# Variants of a minibinder against a RelE/StbE family toxin

The target is a type II toxin-antitoxin system mRNA interferase toxin of the RelE/StbE family, from the Patescibacteria group.

Target sequence: MKIHFTKDFKKTYKKRVQSNNNLAKRFELRYDLFENDPTNPVLKDHALFGKLQGHRAFSTTGDIRVVYYIFKDTCYFIDIGTHNQVYGK

Starting binder sequence: MTIEEIKQEVLRLQRELYSVLTQPDAIAALKEIIELTENAESEEDVERIEDLYNDFYYDHPDEDEAINENSYLVAEMSPALAELREKFRNQ

Predicted structure:
């Protein structure tokens, strides 16, 4: 499975994660788990509802999660942030 | 499918999920969602239900194992709720 970071993902990663060393390290660890096996229960990977139907999310640390969708064997990361940031609260 | 048929399918999935939960706060939260689904009459009602499900996984981490073992329920429920929402929107 190929992984593609969309422009929106790169933007939110830079804004919310990149300058925080602990968050960036946690993302890298969870990304490695996801790339090896997205069904790993540590990730808490799950389908999303509503306006994000057809998308999924997995947890990196605490309140931070990655939102993605899969199309033609490519996984598109579209957002990263806190629960409220990614679910639109 | 009709609105009633889709609603019955969503309720079936919700009740099956209800039967595998173990934590009192998660059980109470899902019971409230089921009541909202039974009484749903609009696109807005379904949107509220969908928002509550997006919060559910964050709010009840002690149920992670039960939900993981039954992940097909969530995978089926998400598109069923989307279809119900669209049916209400178009009525």
């Amino acid at each position: 499975m190929k992984i593609h970071f969309t422009k929106d993902f790169k933007k939110t990663y830079k804004k919310r994660v990149q300058s925080n060393n602990n968050l960036a390290k946690r993302f890298e660890l969870r990304y490695d788990l996801f790339e090896n096996d997205p069904t790993n229960p540590v990730l808490k990977d799950h389908a999303l509802f509503g306006k994000l139907q057809g998308h999924r999310a997995f947890s990196t640390t605490g309140d931070i999660r990655v939102v993605y969708y899969i199309f033609k064997d490519t996984c598109y990361f579209i957002d990263i942030g806190t629960h409220n940031q990614v679910y639109g609260k | 499918m009709t609105i009633e048929e889709i609603k019955q399918e969503v309720l079936r999935l919700q009740r099956e999920l209800y039967s595998v939960l173990t934590q009192p706060d998660a059980i109470a939260a899902l019971k409230e969602i089921i009541e909202l689904t039974e009484n749903a009459e609009s696109e807005e009602d379904v949107e509220r239900i969908e928002d509550l499900y997006n919060d559910f996984y964050y709010d009840h981490p002690d149920e992670d194992e039960a939900i993981n073992e039954n992940s097909y329920l969530v995978a089926e429920m998400s598109p069923a709720l989307a279809e119900l929402r669209e049916k209400f929107r178009n009525q």

Every structure and effect here comes from a computed prediction of the interface, not from measurement.

Trial 1. We begin with leucine in place of the binder's Glu50 and asparagine in place of its Tyr58. Swapped into the starting design, the pair is predicted to impair binding. Glu50 lies against the target's Phe49 and Gly50, and Tyr58 against its Asp63, Arg65 and His83. The variant has no reliable bound structure, so we cannot tell which contacts suffer. We keep the starting design.

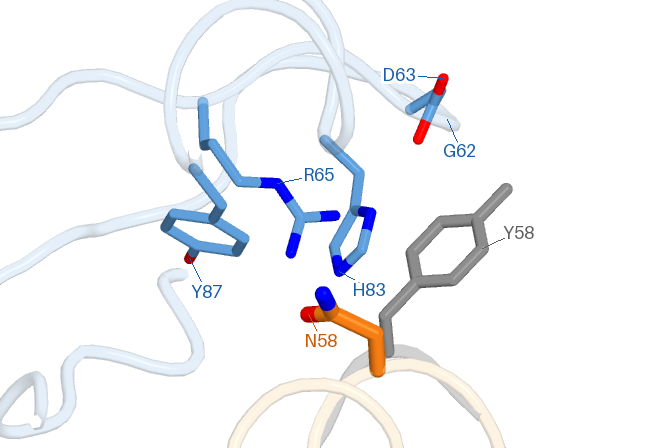
Asparagine (orange) in place of Tyr58 (gray), overlaid on the earlier pose, with target Asp63, Arg65 and His83 (blue). Dashes in these pictures mark polar contacts in a single prediction; the description keeps to bonds found in a majority of the models.

Trial 2. Now take leucine in place of Glu50, with tyrosine in place of both Asp64 and Leu81. Contact with the target is expected to weaken. The variant cannot be placed with confidence, but tyrosine lacks the charge for Asp64's salt bridge to target Lys44, and the other replacements alter side chains touching target Phe49.

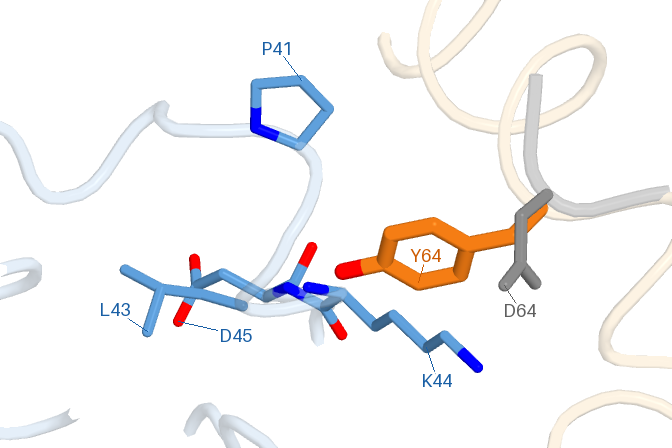
Tyrosine in place of Asp64, overlaid on the earlier pose, near target Pro41, Lys44 and Asp45.

Trial 3. If you put aspartate in place of Tyr58 and alanine in place of Val74, predicted binding goes up. On helix 3, Asp58 trades the ring's packing for a salt bridge to target Arg65 and a hydrogen bond to target His83. On helix 4, Ala74 still touches target Phe49. The charge pairing is a plausible reason, though we cannot separate the replacements. Both carry forward in the best design so far.

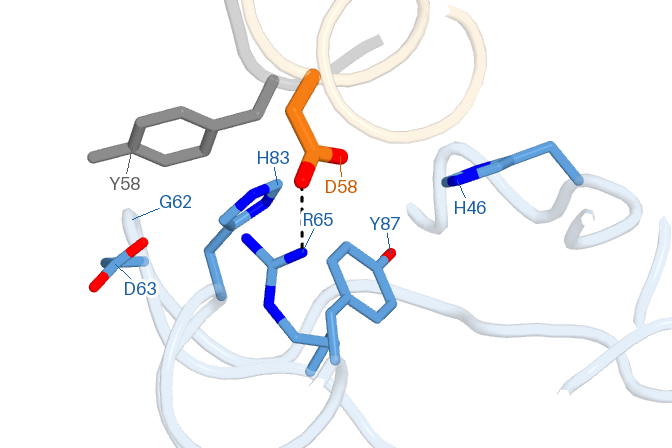
Aspartate in place of Tyr58, with target Asp63, Arg65 and His83.

Trial 4. Leucine in place of Asp58, with methionine in place of Asp64, is predicted to strongly disfavor complex formation. These aspartates pair with target Arg65 and Lys44 respectively. No dependable pose emerges, but neither hydrocarbon-rich side chain can form a salt bridge, which may explain the loss.

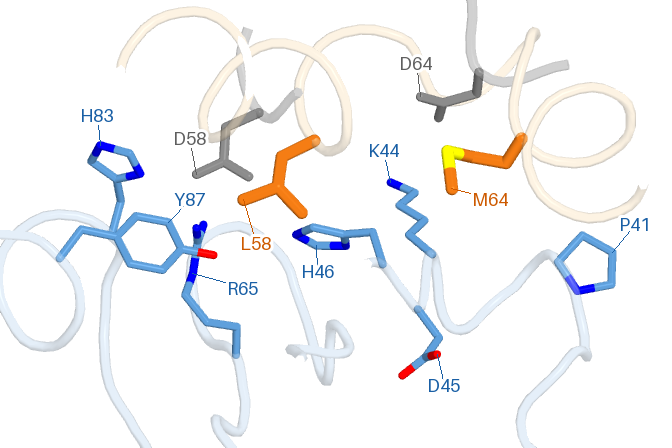
Leucine in place of Asp58 and methionine in place of Asp64, with target Lys44, Arg65 and His83.

Trial 5. With isoleucine in place of Ala74 and tyrosine in place of Arg85, the target is expected to find this binder a much looser partner. Ala74 sits against target Phe49, while Arg85 only grazes target Gly50. Extra bulk at position 74 might crowd the phenylalanine, although the new arrangement is too uncertain to show it.

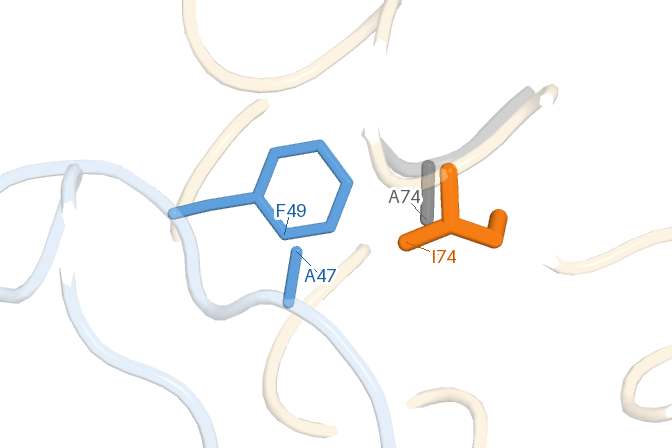
Isoleucine in place of Ala74, with target Ala47 and Phe49.

Trial 6. Next come asparagine in place of Glu50, tyrosine in place of Pro79 and arginine in place of Leu81. In the prediction, they seem very unfavorable to binding. Glu50 and Leu81 both meet target Phe49, and Pro79 brushes target Gln53. Without a trustworthy pose, we can only suspect that charged arginine substitutes poorly for leucine's hydrophobic packing.

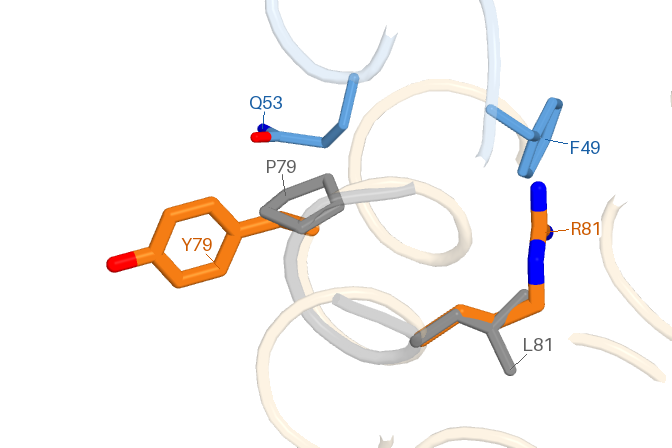
Tyrosine in place of Pro79 and arginine in place of Leu81, overlaid on the earlier pose, with target Phe49 and Gln53.

Trial 7. Here we have glutamate in place of Asp55, tryptophan in place of Asp58 and histidine in place of Tyr72. Swapped in together, they leave predicted binding about the same. Position 55 loses its hydrogen bond to target His83 and its salt bridge to target Lys89. Trp58 gives up aspartate's polar bonds but spreads across the target's His46, Arg65, Thr82, His83 and Tyr87, perhaps compensating. Position 72 makes no lasting contact either way. None of these is kept.

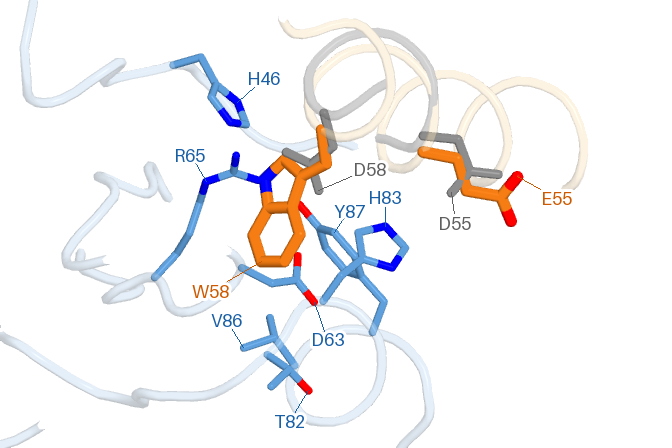
Tryptophan in place of Asp58 and glutamate in place of Asp55, with target His46, Arg65, His83 and Tyr87.

Trial 8. When we put methionine in place of Tyr53, glutamate in place of Asp58 and isoleucine in place of Pro61, contact with the target is expected to strengthen greatly. Pro61 has no steady partner, whereas Ile61 rests against target Lys44 and His46, extending the contact made by helix 3. That lysine also exchanges its salt bridge with binder Asp64 for one with Asp62, and meets binder Asn68. Met53 stays on target Phe49, while binder Asn54 loses touch with target Tyr87. Glu58 still touches target His83, but loses aspartate's polar bonds and approaches the like charge of target Asp63. The gain therefore plausibly arises around position 61, though nothing isolates it. All three replacements enter the best design so far.

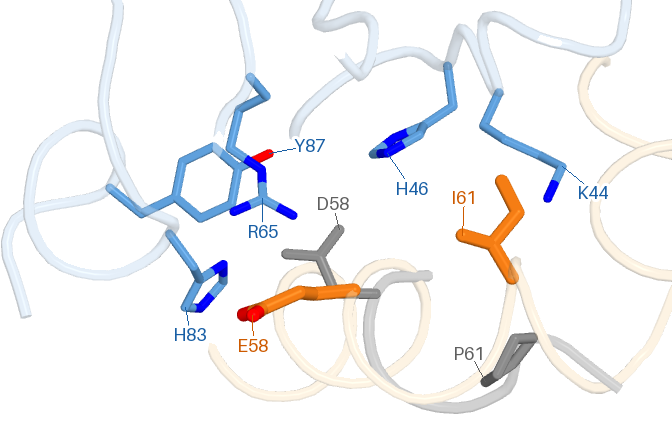
Glutamate in place of Asp58 and isoleucine in place of Pro61, with target Lys44, His46, Arg65 and His83.

Trial 9. If you put glutamine in place of Ile61 and serine in place of Arg85, predicted binding goes down sharply. Gln61 stays against target Lys44 and hydrogen bonds to its backbone, but leaves target His46. Binder Asn68 loses its hydrogen bond to the backbone of target Pro41, and position 85 its faint contact with target Gly50. The new polar bond apparently cannot cover these losses.

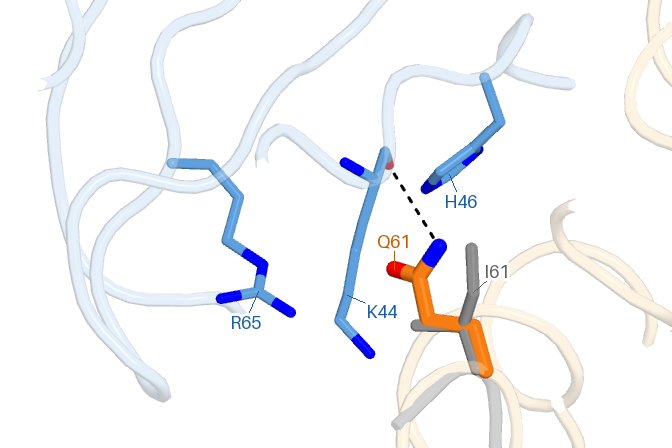
Glutamine in place of Ile61, with target Lys44, His46 and Arg65.

Trial 10. Serine in place of Ile61, lysine in place of Ser71 and valine in place of Met77 are predicted to heavily disfavor complex formation. Lys71 gains a hydrogen bond to the backbone of target Asp45, and Val77 still meets target Phe49. But Ser61 touches only target Lys44, perhaps being too short to reach His46 as well. The binder's Asp55 and Glu58 also let go of target His83, and Asn68 loses its bond to target Pro41.

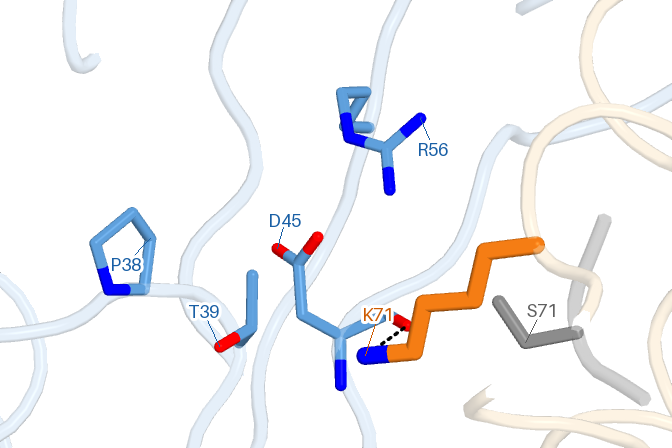
Lysine in place of Ser71, with target Thr39, Asp45 and Arg56.

Trial 11. With threonine in place of Ile61 and leucine in place of Asn68, the binder is modelled as a looser partner. Leu68 touches target Pro41 and Lys44 without asparagine's hydrogen bond. Thr61 keeps target Lys44 but loses His46, although binder Glu58 gains hydrogen bonds to target His46 and Tyr87. Each substitute for Ile61 has lost that histidine packing, but the bond from position 68 has gone each time too, so either could matter.

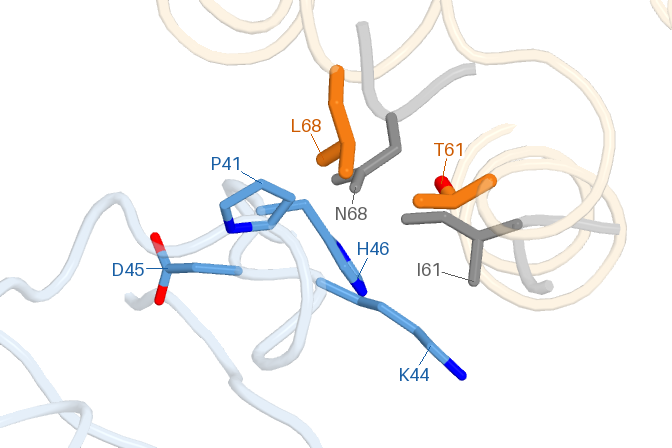
Leucine in place of Asn68 and threonine in place of Ile61, with target Pro41, Lys44 and His46.

Trial 12. Tryptophan in place of Asn68, with isoleucine in place of Ser78, appears highly unfavorable to computed binding. Both original residues hydrogen bond from helix 4 to the target's backbone, at Pro41 and Leu48 respectively. The new geometry is unresolved, but isoleucine has no hydroxyl to offer, and larger side chains may prevent so close an approach.

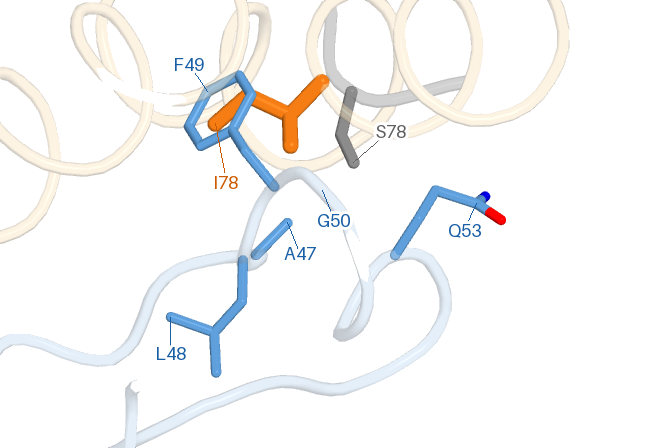
Isoleucine in place of Ser78, overlaid on the earlier pose, with target Leu48, Phe49 and Gln53.

Trial 13. Now consider serine in place of Tyr57, with glutamine in place of both Ser78 and Arg85. Swapped into the best design so far, they severely impair predicted binding. Tyr57 lies across target His46 and Phe49, a span serine probably cannot cover, and glutamine may be too long for Ser78's spot beside target Leu48. Arg85 has only marginal contact to lose. We have no reliable structure to check this reasoning.

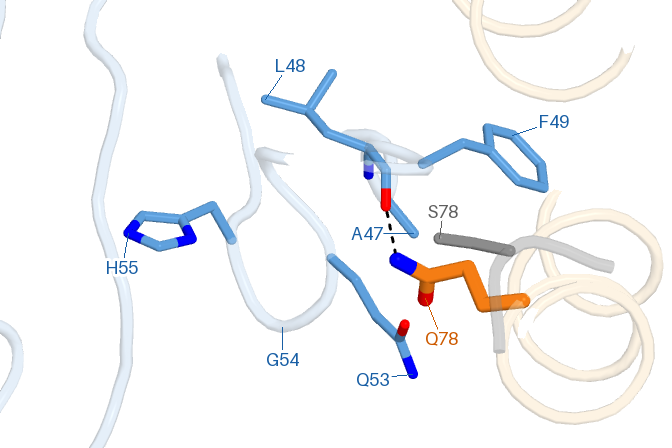
Glutamine in place of Ser78, with target Leu48, Phe49 and Gln53.

Trial 14. When threonine goes in place of Glu58 and lysine in place of Ser78, contact is expected to weaken greatly. Glu58 leans on target His83, and Ser78 bonds to the backbone of target Leu48. The variant's placement is uncertain, but the result again fits a shortage of room at position 78, without ruling out a cost at 58.

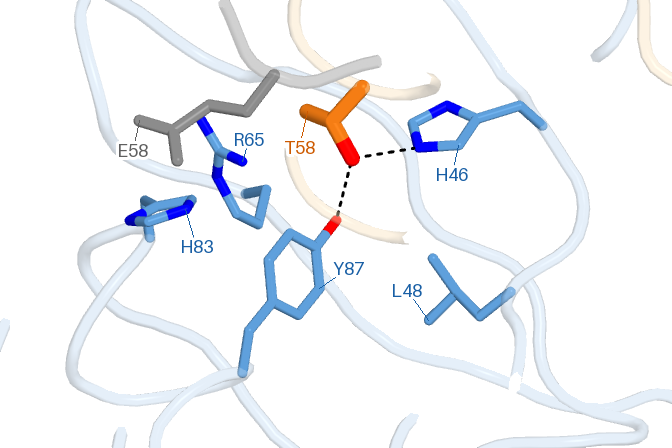
Threonine in place of Glu58, with target His46, Arg65 and His83.

Trial 15. If you put tryptophan in place of Asn68 and tyrosine in place of Ala75, predicted binding goes down steeply. Trp68 lies against target Pro41 and Lys44 but lacks asparagine's bond to the backbone. Tyr75, like alanine, only skims target Ala47 and Arg56. The missing hydrogen bond may contribute, though the contacts hardly explain so large a drop.

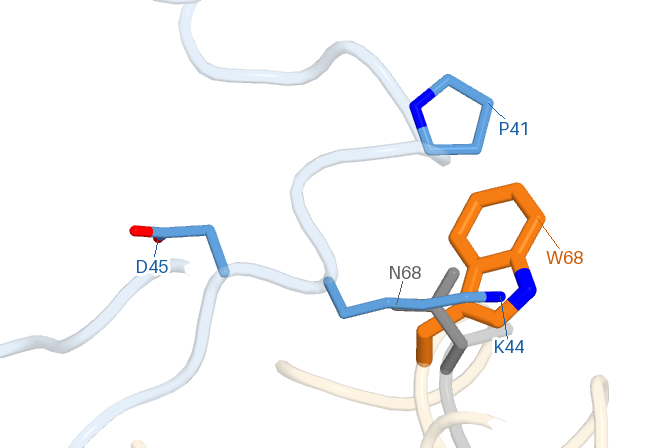
Tryptophan in place of Asn68, with target Pro41, Lys44 and Asp45.

Trial 16. Histidine in place of Asn54, with tyrosine in place of Asn68, is predicted to strongly disfavor complex formation. Asn54 touches target Phe49 and hydrogen bonds to its backbone, whereas His54 meets target Tyr87 instead. Tyr68 bonds to the target's backbone at Thr39 rather than Pro41. Although binder Glu58 gains a bond to target His46, binder Glu50, Asp55 and Asp62 lose their links to target Phe49, His83 and Lys44 respectively, suggesting a widespread disturbance.

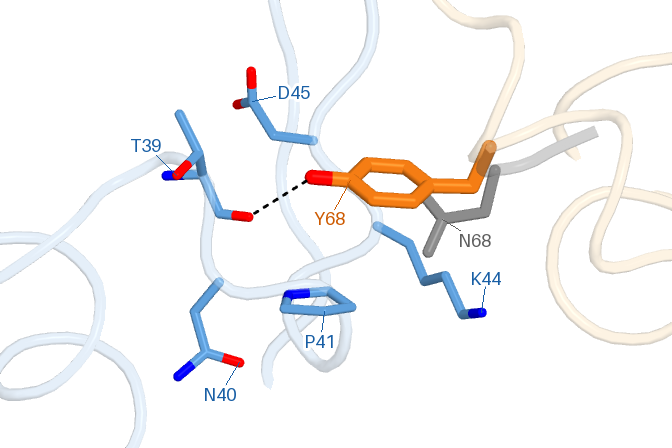
Tyrosine in place of Asn68, with target Thr39, Pro41, Lys44 and Asp45.

Trial 17. With aspartate in place of both Glu50 and Asn54, and serine in place of Asp62, the target is expected to find a far looser partner. No convincing complex emerges, so we reason from chemistry. Asp54 lacks the amide that can donate a hydrogen bond to the backbone of target Phe49, Asp50 has less reach toward that residue, and Ser62 cannot form a salt bridge with target Lys44.

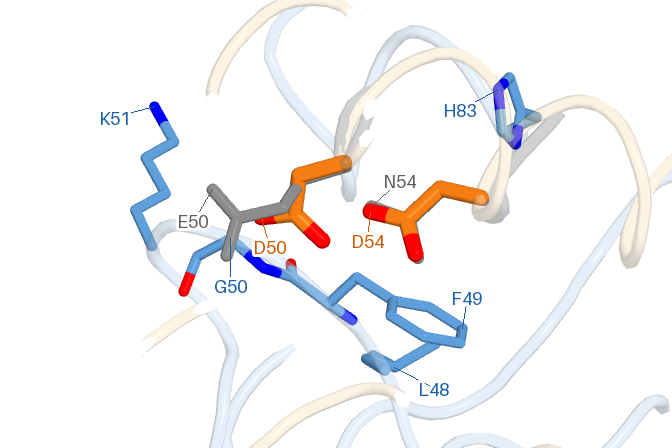
Aspartate in place of Asn54 and Glu50, overlaid on the earlier pose, with target Leu48, Phe49 and Gly50.

Trial 18. Take tyrosine in place of Met53, histidine in place of Asn68 and tyrosine in place of Ser78. As modelled, the combination seems very unfavorable to binding. Its pose is unsettled, but we have already seen Tyr53 fit against target Phe49. Suspicion falls more naturally on positions 68 and 78, where rings displace small residues bonded to the target's backbone.

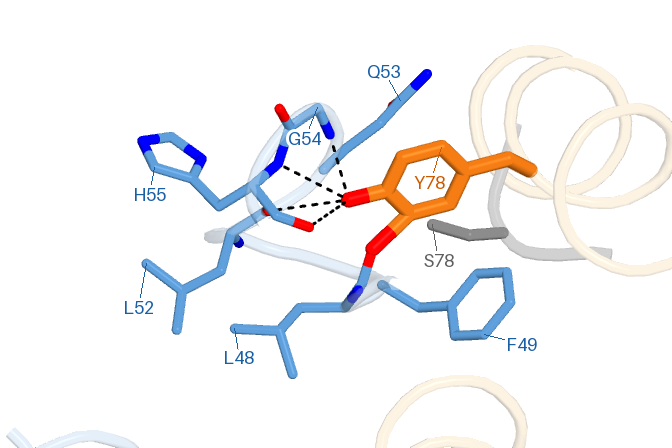
Tyrosine in place of Ser78, with target Leu48, Phe49 and Gln53.

Trial 19. Here we put arginine in place of both Glu50 and Glu58, and glutamate in place of Asp55. Swapped in together, they greatly impair predicted binding. Glu50 adjoins target Phe49 and Gly50, while Asp55 and Glu58 engage target His83. The new contacts cannot be assigned, but added positive charge may be unwelcome near basic target residues such as Arg65.

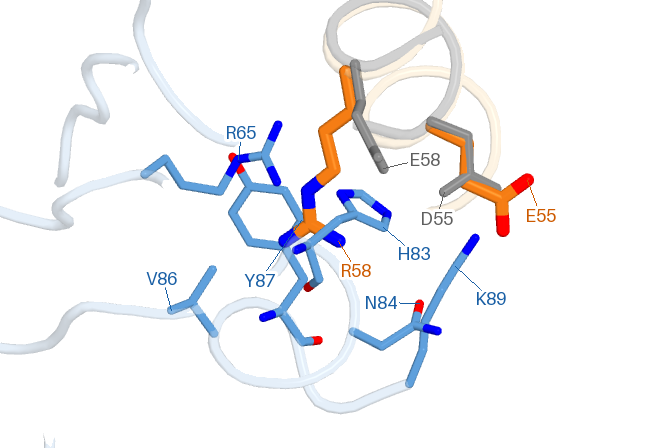
Arginine in place of Glu58 and glutamate in place of Asp55, overlaid on the earlier pose, with target Arg65, His83 and Lys89.

The best design overall comes from trial 8, with a confidently modelled interface and predicted binding far better than the start's. It carries methionine in place of Tyr53, glutamate in place of Tyr58, isoleucine in place of Pro61 and alanine in place of Val74.

Its sequence: MTIEEIKQEVLRLQRELYSVLTQPDAIAALKEIIELTENAESEEDVERIEDLMNDFYEDHIDEDEAINENSYLAAEMSPALAELREKFRNQ

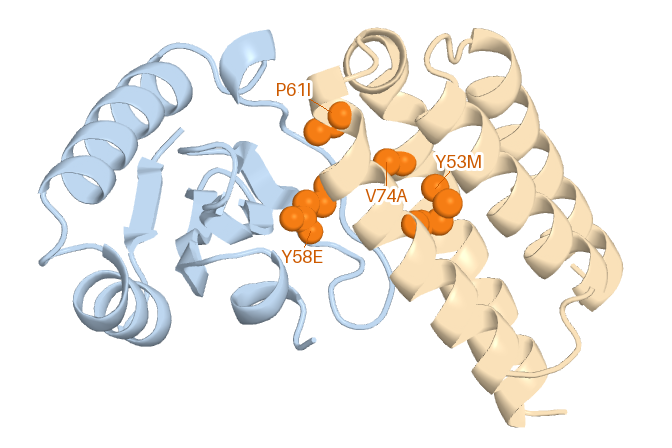
The whole final complex, with the target pale blue, the binder pale orange and side chains that differ from the start as orange spheres.

So what does this target want? Every trial combines replacements, so preferences at single positions are inferences. The predictions favor a largely hydrophobic cradle for target Phe49, made from the binder's Met53, Tyr57, Ala74, Met77 and Leu81, with Glu50 alongside. They also favor small polar side chains that hydrogen bond to the target's backbone: Asn54 to Phe49, Ser78 to Leu48 and Asn68 to Pro41.

Along helix 3, they favor a hydrophobic residue like isoleucine at 61, spanning target Lys44 and His46, with an acid such as Asp62 to pair with the lysine and Asp55 to bond with target His83. Position 58 is less settled: aspartate, glutamate and tryptophan all occur in variants that hold or improve predicted binding.

The predictions argue against enlarging binder positions 68 and 78, giving up the amide at 54, putting polar residues at 61, and bringing arginine next to target Phe49 or Arg65. Above all, they favor keeping the close fit along the target's loop from Lys44 to Gly50.